The target is an anti-sigma factor antagonist, a type of bacterial protein that helps regulate transcription. Its site is largely helical and mixes nonpolar side chains with lysines and acidic residues. The binder is a 93-residue helical minibinder.

Target sequence: MTTLAIQIDPPQDTRQRVTLSGRLDTHTFHDLDEALSPLLATPITTLVLDLADLEYISSAGIRSIFKARKALATRHGKVLVAHPQPQIRKVFDMVKAVPLSDVFASTEELDAYLSTMQRKVIEEHANGDAPIVSHFANA

Starting binder: SELSPEERIRIVKELGRDMLEGAAKLMRKYGIKTWEAFERYAEEIERKGPPDTEDARLILALSRKGKYLAEKAGPEVARSFAAFRREINRALQ

Structure prediction before any mutation:
Amino acid sequence: MTTLAIQIDPPQDTRQRVTLSGRLDTHTFHDLDEALSPLLATPITTLVLDLADLEYISSAGIRSIFKARKALATRHGKVLVAHPQPQIRKVFDMVKAVPLSDVFASTEELDAYLSTMQRKVIEEHANGDAPIVSHFANA
Amino acid sequence: SELSPEERIRIVKELGRDMLEGAAKLMRKYGIKTWEAFERYAEEIERKGPPDTEDARLILALSRKGKYLAEKAGPEVARSFAAFRREINRALQ
């Protein structure tokens, strides 16, 4: 069962904080779009997405965040991402580094990669073991 | 925030290594011993027409992405991929 919990704080001036918990994927991205739509209709200029408890993001979730970013850009506003977990940060870093549409031929291929990569990153942090890199260094 | 050229190169290297690791798993599954043989297998799949299994689609996609990233990413990334492909060849002996 995939779920997304969305907490909307009271706005402070033109700053709006929204906290996302759980999974932002093909089953839940509509919930985010619906929650953000009325907020984007107000004169806010900064949307802060607190992702401390967000565990997974799919291509649909990435598009929802970029849709909000585009909407704010028309009035020189911005989306800030706070406290992304390591697997989420890696997704955002990849999106900044390369156009994913140039690398992946389909949504299905991209989401398969995102699922595998995020699970791998979570497992690496949960194990706490010395990385394989230390083995190579001692050869 | 904005990525430096060095950060961009690092991230592209990581993406490529993830993809090459995926290819290595398929090579082990199908008894393909070298990257060169993996590329020939991908060429055969492409020549036969649209792939009809999930593994065939993935083999073809990973071969295409490796070529794309090596072409676009510049000599430092290309050297990194070549070194990792040699490591895969050694590991599968």

Every structure and outcome here is computed, and none is measured. At the start, binder helix 1 lies against target K90, D93, M94, A97, Y113 and K120, while helix 3 meets target D102, V103, F104 and E109. Each round edits the working design, the best variant so far, and is compared with it.

Round 1 makes G22E in helix 1, where the glycine has no consistent target contact. The result is a predicted gain, and G22E enters the working design. E22 finds no stable partner either, but the binder shifts: its R64 reaches target D102, while its E21 loses a salt bridge to target K120. Glutamate may steady the helix better than glycine, though the contacts do not explain the gain.

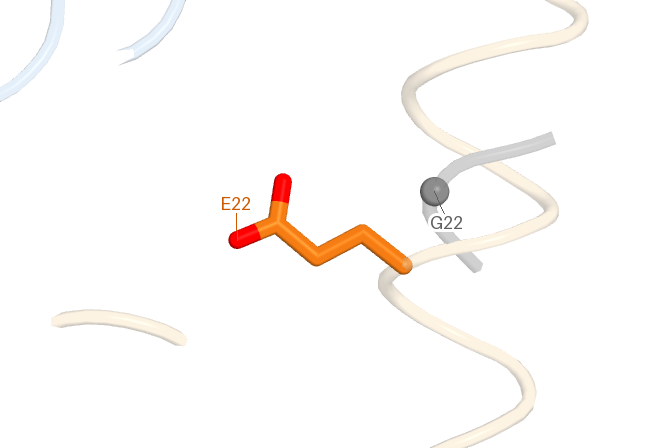
G22E, with no target residue near enough to draw; close-ups show the old side chain in gray, the new in orange and target residues in blue. In every panel, a dashed line is a polar contact in that particular model; the text follows the consensus of the predictions, so the two can differ.

Round 2 tests L3K in the N-terminal loop, where leucine rests against target D93, K96 and A97. A large predicted loss follows. Lysine keeps only A97, the binder moves, and binder S1 loses its backbone hydrogen bond to target K96. A positive charge probably sits poorly beside that lysine.

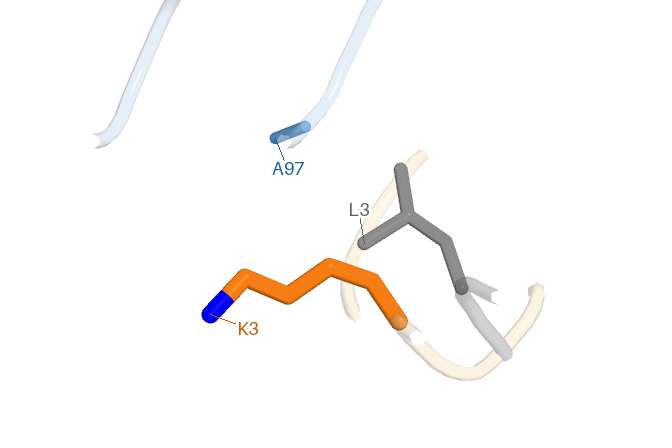
L3K beside target A97, with the old binder overlaid on the new pose.

Round 3 is V12A, at a helix 1 valine that only grazes target A97 and V98. The predicted loss is large, and the binder can no longer be placed reliably. Such light contacts hardly account for this; valine may also support the binder's own packing.

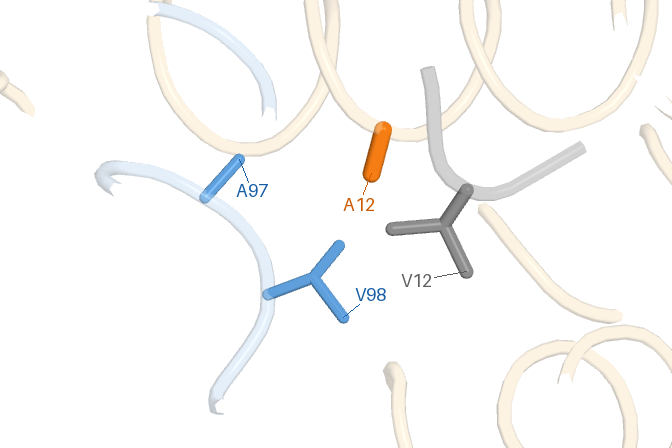
V12A with target A97 and V98.

Round 4 combines I11T+E14L in helix 1. I11 lies against target D93, M94 and A97, and E14 forms a salt bridge with target K90. Together they bring a large predicted loss. In a shifted pose, T11 retains only A97 and L14 just brushes target A137. Both reduced nonpolar packing and the missing charge pair could matter, and this round cannot separate them.

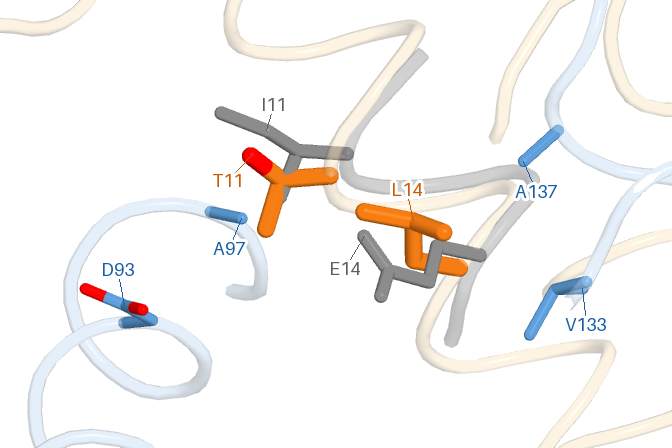
I11T+E14L with target D93, A97, V133 and A137, the old binder overlaid on the new pose.

Round 5 puts E2F in the N-terminal loop, where glutamate makes glancing contact with target K96. It registers a predicted loss. The ring finds no lasting partner, and binder R64 lets go of target D102. Removing a negative charge near K96 may contribute, but the link is uncertain.

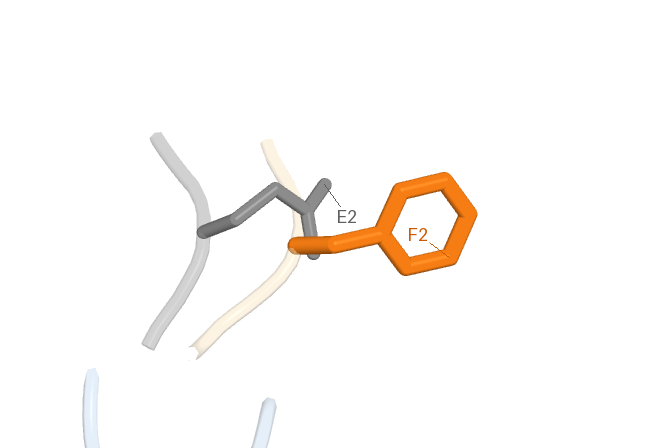
E2F, with no target residue within drawing range.

Round 6 tries R8W, replacing a helix 1 arginine that leans on target A97. The outcome is a large predicted loss, with no dependable model of the complex. A rigid indole may not fit where the flexible arginine does.

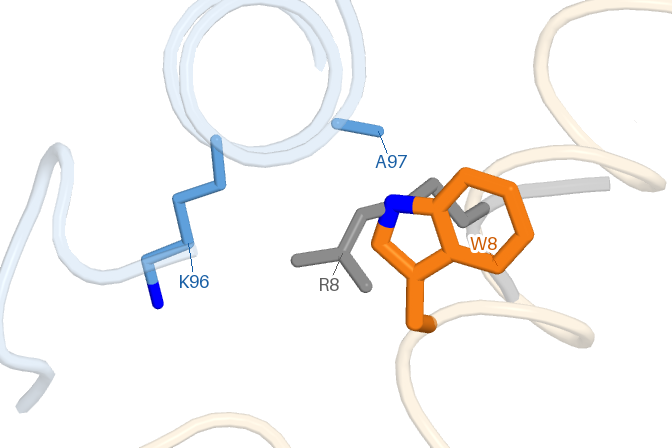
R8W with target K96 and A97.

Round 7 moves to helix 3 with Y68A, where tyrosine covers target P99 and V103. This gives a large predicted loss and leaves the binder's placement uncertain. A methyl group is probably too short to reach this edge of the site. The working design still carries only G22E.

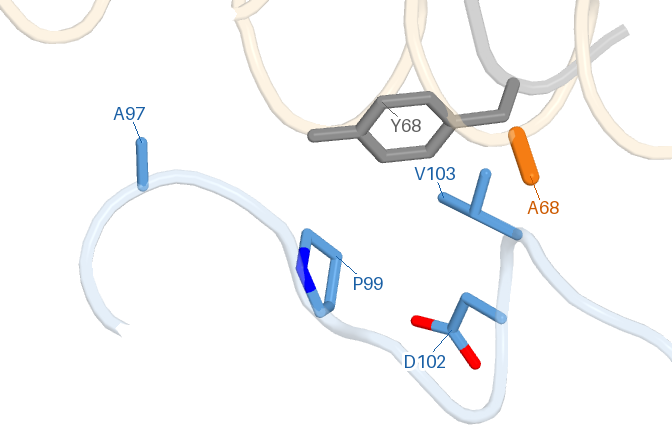
Y68A overlaid on the earlier pose, with target A97, P99, D102 and V103.

Round 8 makes L15E in helix 1, where leucine contacts target V98 and Y113. A large predicted gain results, and the edit is kept. E15 lies against target M94 and Y113 and hydrogen bonds to the tyrosine. The binder also resettles, with its D18 forming a salt bridge to target K90. A carboxylate suits the tyrosine hydroxyl, but the benefit may owe as much to the new pose as to that bond.

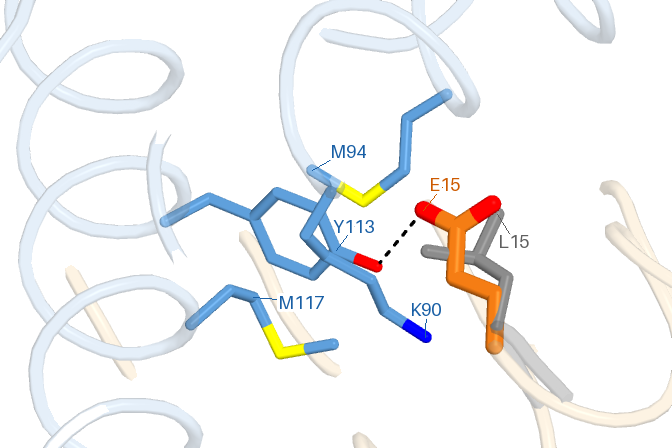
L15E with target K90, M94, Y113 and M117, the old binder overlaid on the new pose.

Round 9 tests A61F, at a helix 3 alanine set against target F104 and E109. The variant takes a large predicted loss, and no trustworthy pose emerges. The helix likely approaches the target too closely here to admit a ring.

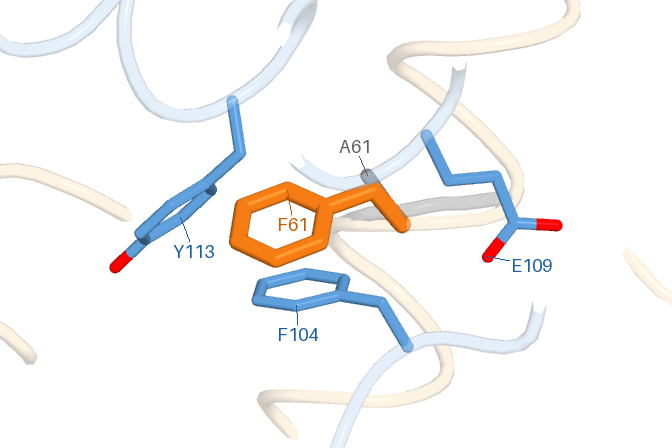
A61F overlaid on the earlier pose, with target F104, E109 and Y113.

Round 10 is E22Q. In the current pose, binder E22 touches target T116 and forms a salt bridge with target K120. The change is a predicted loss, so E22 stays. Glutamine still touches K120 but gives up both the salt bridge and T116. Because the side chains are similar in size, charge is the likely difference.

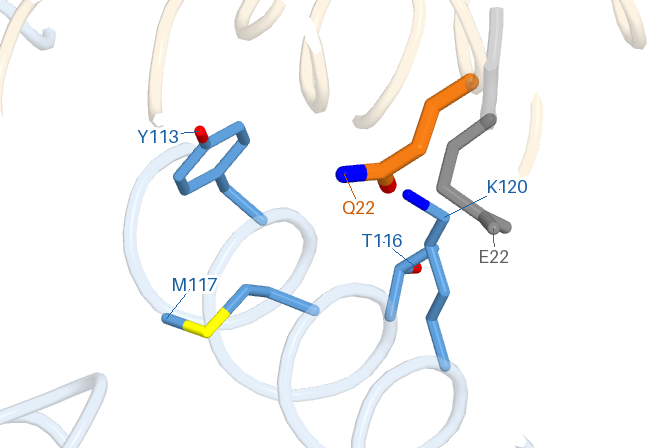
E22Q with target Y113, T116, M117 and K120.

Round 11 tries L62F in helix 3, where leucine sits against target Y113. The prediction is essentially unchanged, and the edit is not adopted. F62 keeps Y113, and contacts appear elsewhere, including binder L58 with target A112. Either nonpolar side chain seems adequate.

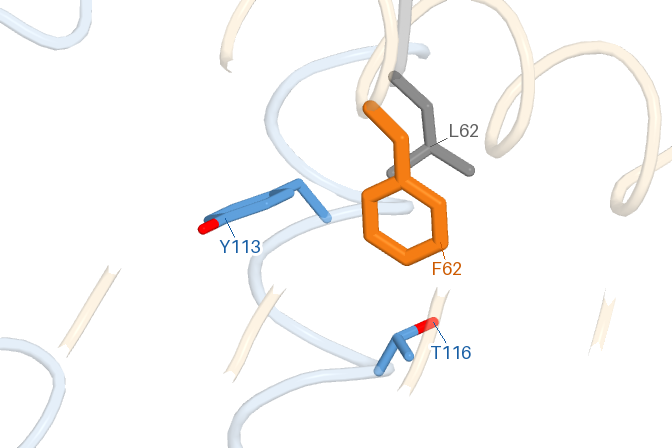
L62F with target Y113 and T116.

Round 12 pairs L62F+K65F in helix 3. L62 contacts target Y113, while K65 stretches across target V103, F104 and Y113. The pair yields a predicted gain, and both edits join G22E and L15E in the working design. F62 stays on Y113, while F65 keeps the lysine's partners and adds target M94 and V98. Binder E15 also gains a salt bridge to target K90. An aromatic ring plausibly suits this nonpolar patch better than a charged amine. Since L62F alone is neutral, K65F appears to make the difference, though it is untested without F62.

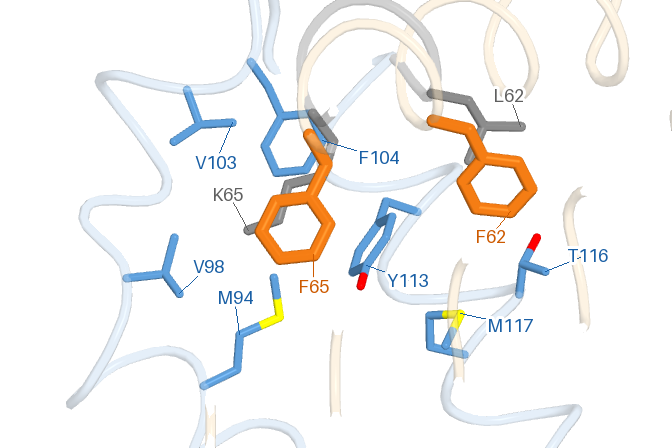
L62F+K65F with target M94, V98, V103, F104 and Y113.

Round 13 makes D18Q in helix 1, where aspartate touches target K120 and forms a salt bridge with target K90. Predicted binding holds level, and D18 is retained. Glutamine hydrogen bonds to K90 and still reaches K120, so a neutral polar contact apparently can replace this charge pair.

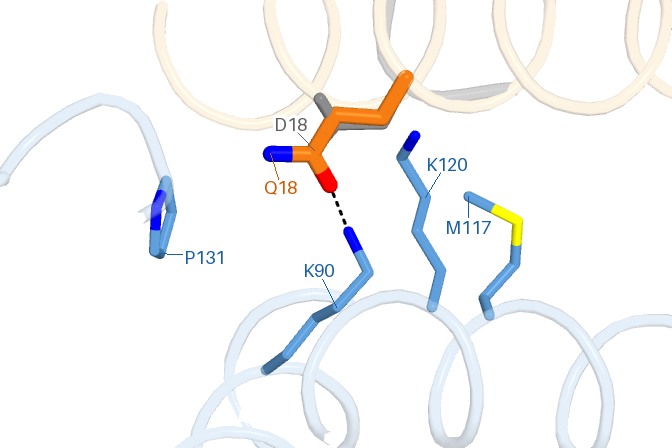
D18Q with target K90, M117, K120 and P131.

Round 14 combines K13T+Y68Q. K13 in helix 1 has no regular target partner, and Y68 now lies over target V98, P99 and V103. There is no clear predicted gain or loss, and neither edit is carried forward. T13 stays unengaged, and Q68 holds only V103. Glutamine may preserve enough reach where alanine does not, although the paired edit and the changed background weaken that comparison.

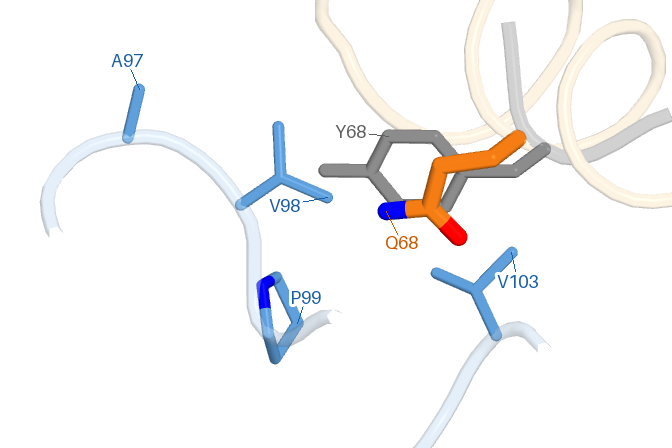
Y68Q with target A97, V98, P99 and V103.

Round 15 tests K13F, at the same unengaged binder lysine. The variant comes out about even in the prediction and is set aside. Phenylalanine makes no persistent contact either, suggesting that this position contributes little to the interface.

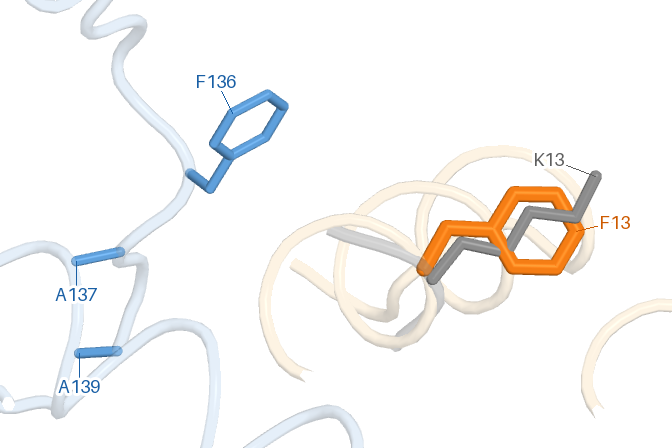
K13F with target F136, A137 and A139.

Round 16 is E15L. The glutamate currently pairs with target K90, touches target M94 and hydrogen bonds to target Y113. Predicted binding scarcely moves, and E15 remains. Leucine rests against K90 and M94, while binder E14 takes up a salt bridge to K90. The contrast with round 8 suggests that glutamate's advantage depends on context: with F62 and F65 present and E14 able to compensate, it may be dispensable.

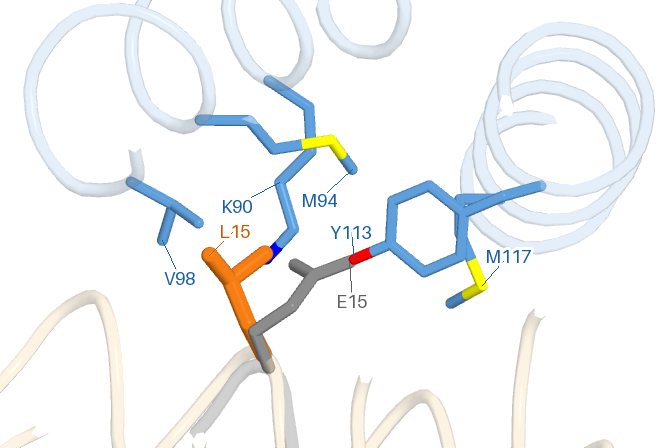
E15L with target K90, M94, V98, Y113 and M117.

Round 17 puts F84D in helix 4, where phenylalanine meets target F136. The predicted effect is neutral, and the working design keeps F84. Aspartate loses the contact, so this aromatic pairing seems to be peripheral.

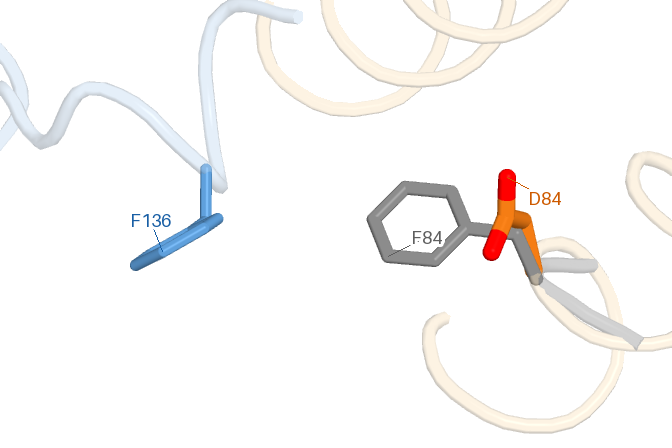
F84D with target F136.

Round 18 tries D18N, at the binder aspartate that pairs with target K90 and touches target K120. The prediction stays flat, and the edit is left out. Asparagine keeps only K120, and binder E14 replaces E15 as a salt-bridge partner for K90. The neighboring acids of helix 1 appear able to cover for one another.

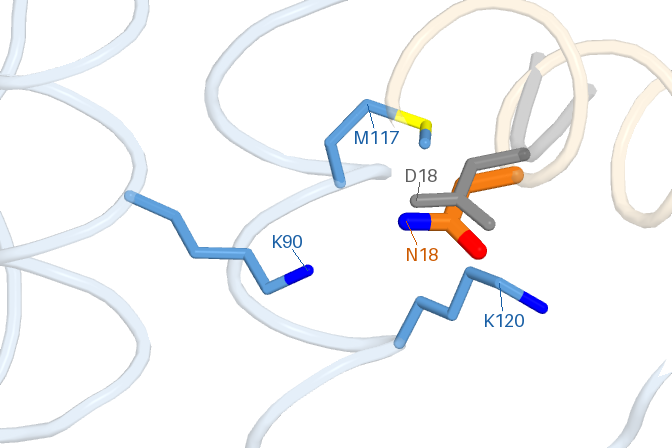
D18N with target K90, M117 and K120.

The best design overall is the round 12 variant, L15E+G22E+L62F+K65F. It shows a large predicted gain over the start, and its interface is modelled with confidence.

Final binder: SELSPEERIRIVKEEGRDMLEEAAKLMRKYGIKTWEAFERYAEEIERKGPPDTEDARLILAFSRFGKYLAEKAGPEVARSFAAFRREINRALQ

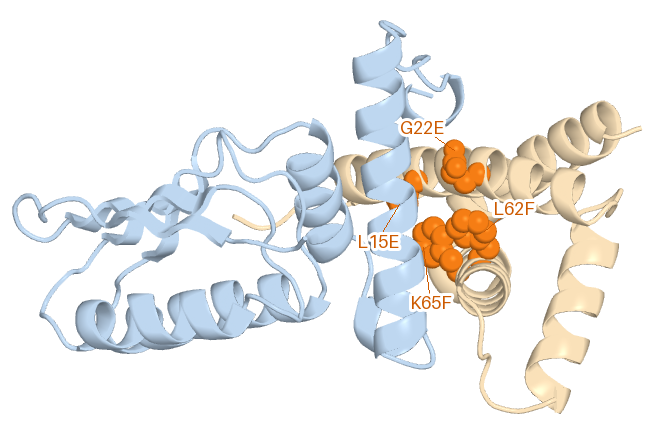
The whole final complex, with the target in pale blue, the binder in pale orange and side chains that differ from the start as orange spheres.

For this target, the predictions favor a binder that covers the nonpolar patch with helix 3 and offers acids to the nearby lysines from helix 1. On helix 3, that means phenylalanine at 65 against target M94, V98, V103, F104 and Y113, with a nonpolar neighbor at 62. Position 61 is best kept small, and 68 appears to need enough length to reach target V103.

On helix 1, the predictions prefer glutamate at 22, facing target K120. Glutamate at 15 suits target K90 and Y113, although leucine does about as well once F62 and F65 are present. Binder position 18 accepts aspartate, asparagine or glutamine, and positions 13 and 84 tolerate the edits tried. Around target A97, the predictions favor keeping binder L3, R8, I11 and V12, along with E2 and E14. They disfavor bulky rings at binder positions 2, 8 and 61, lysine at 3, alanine at 12 or 68, and the combination I11T+E14L.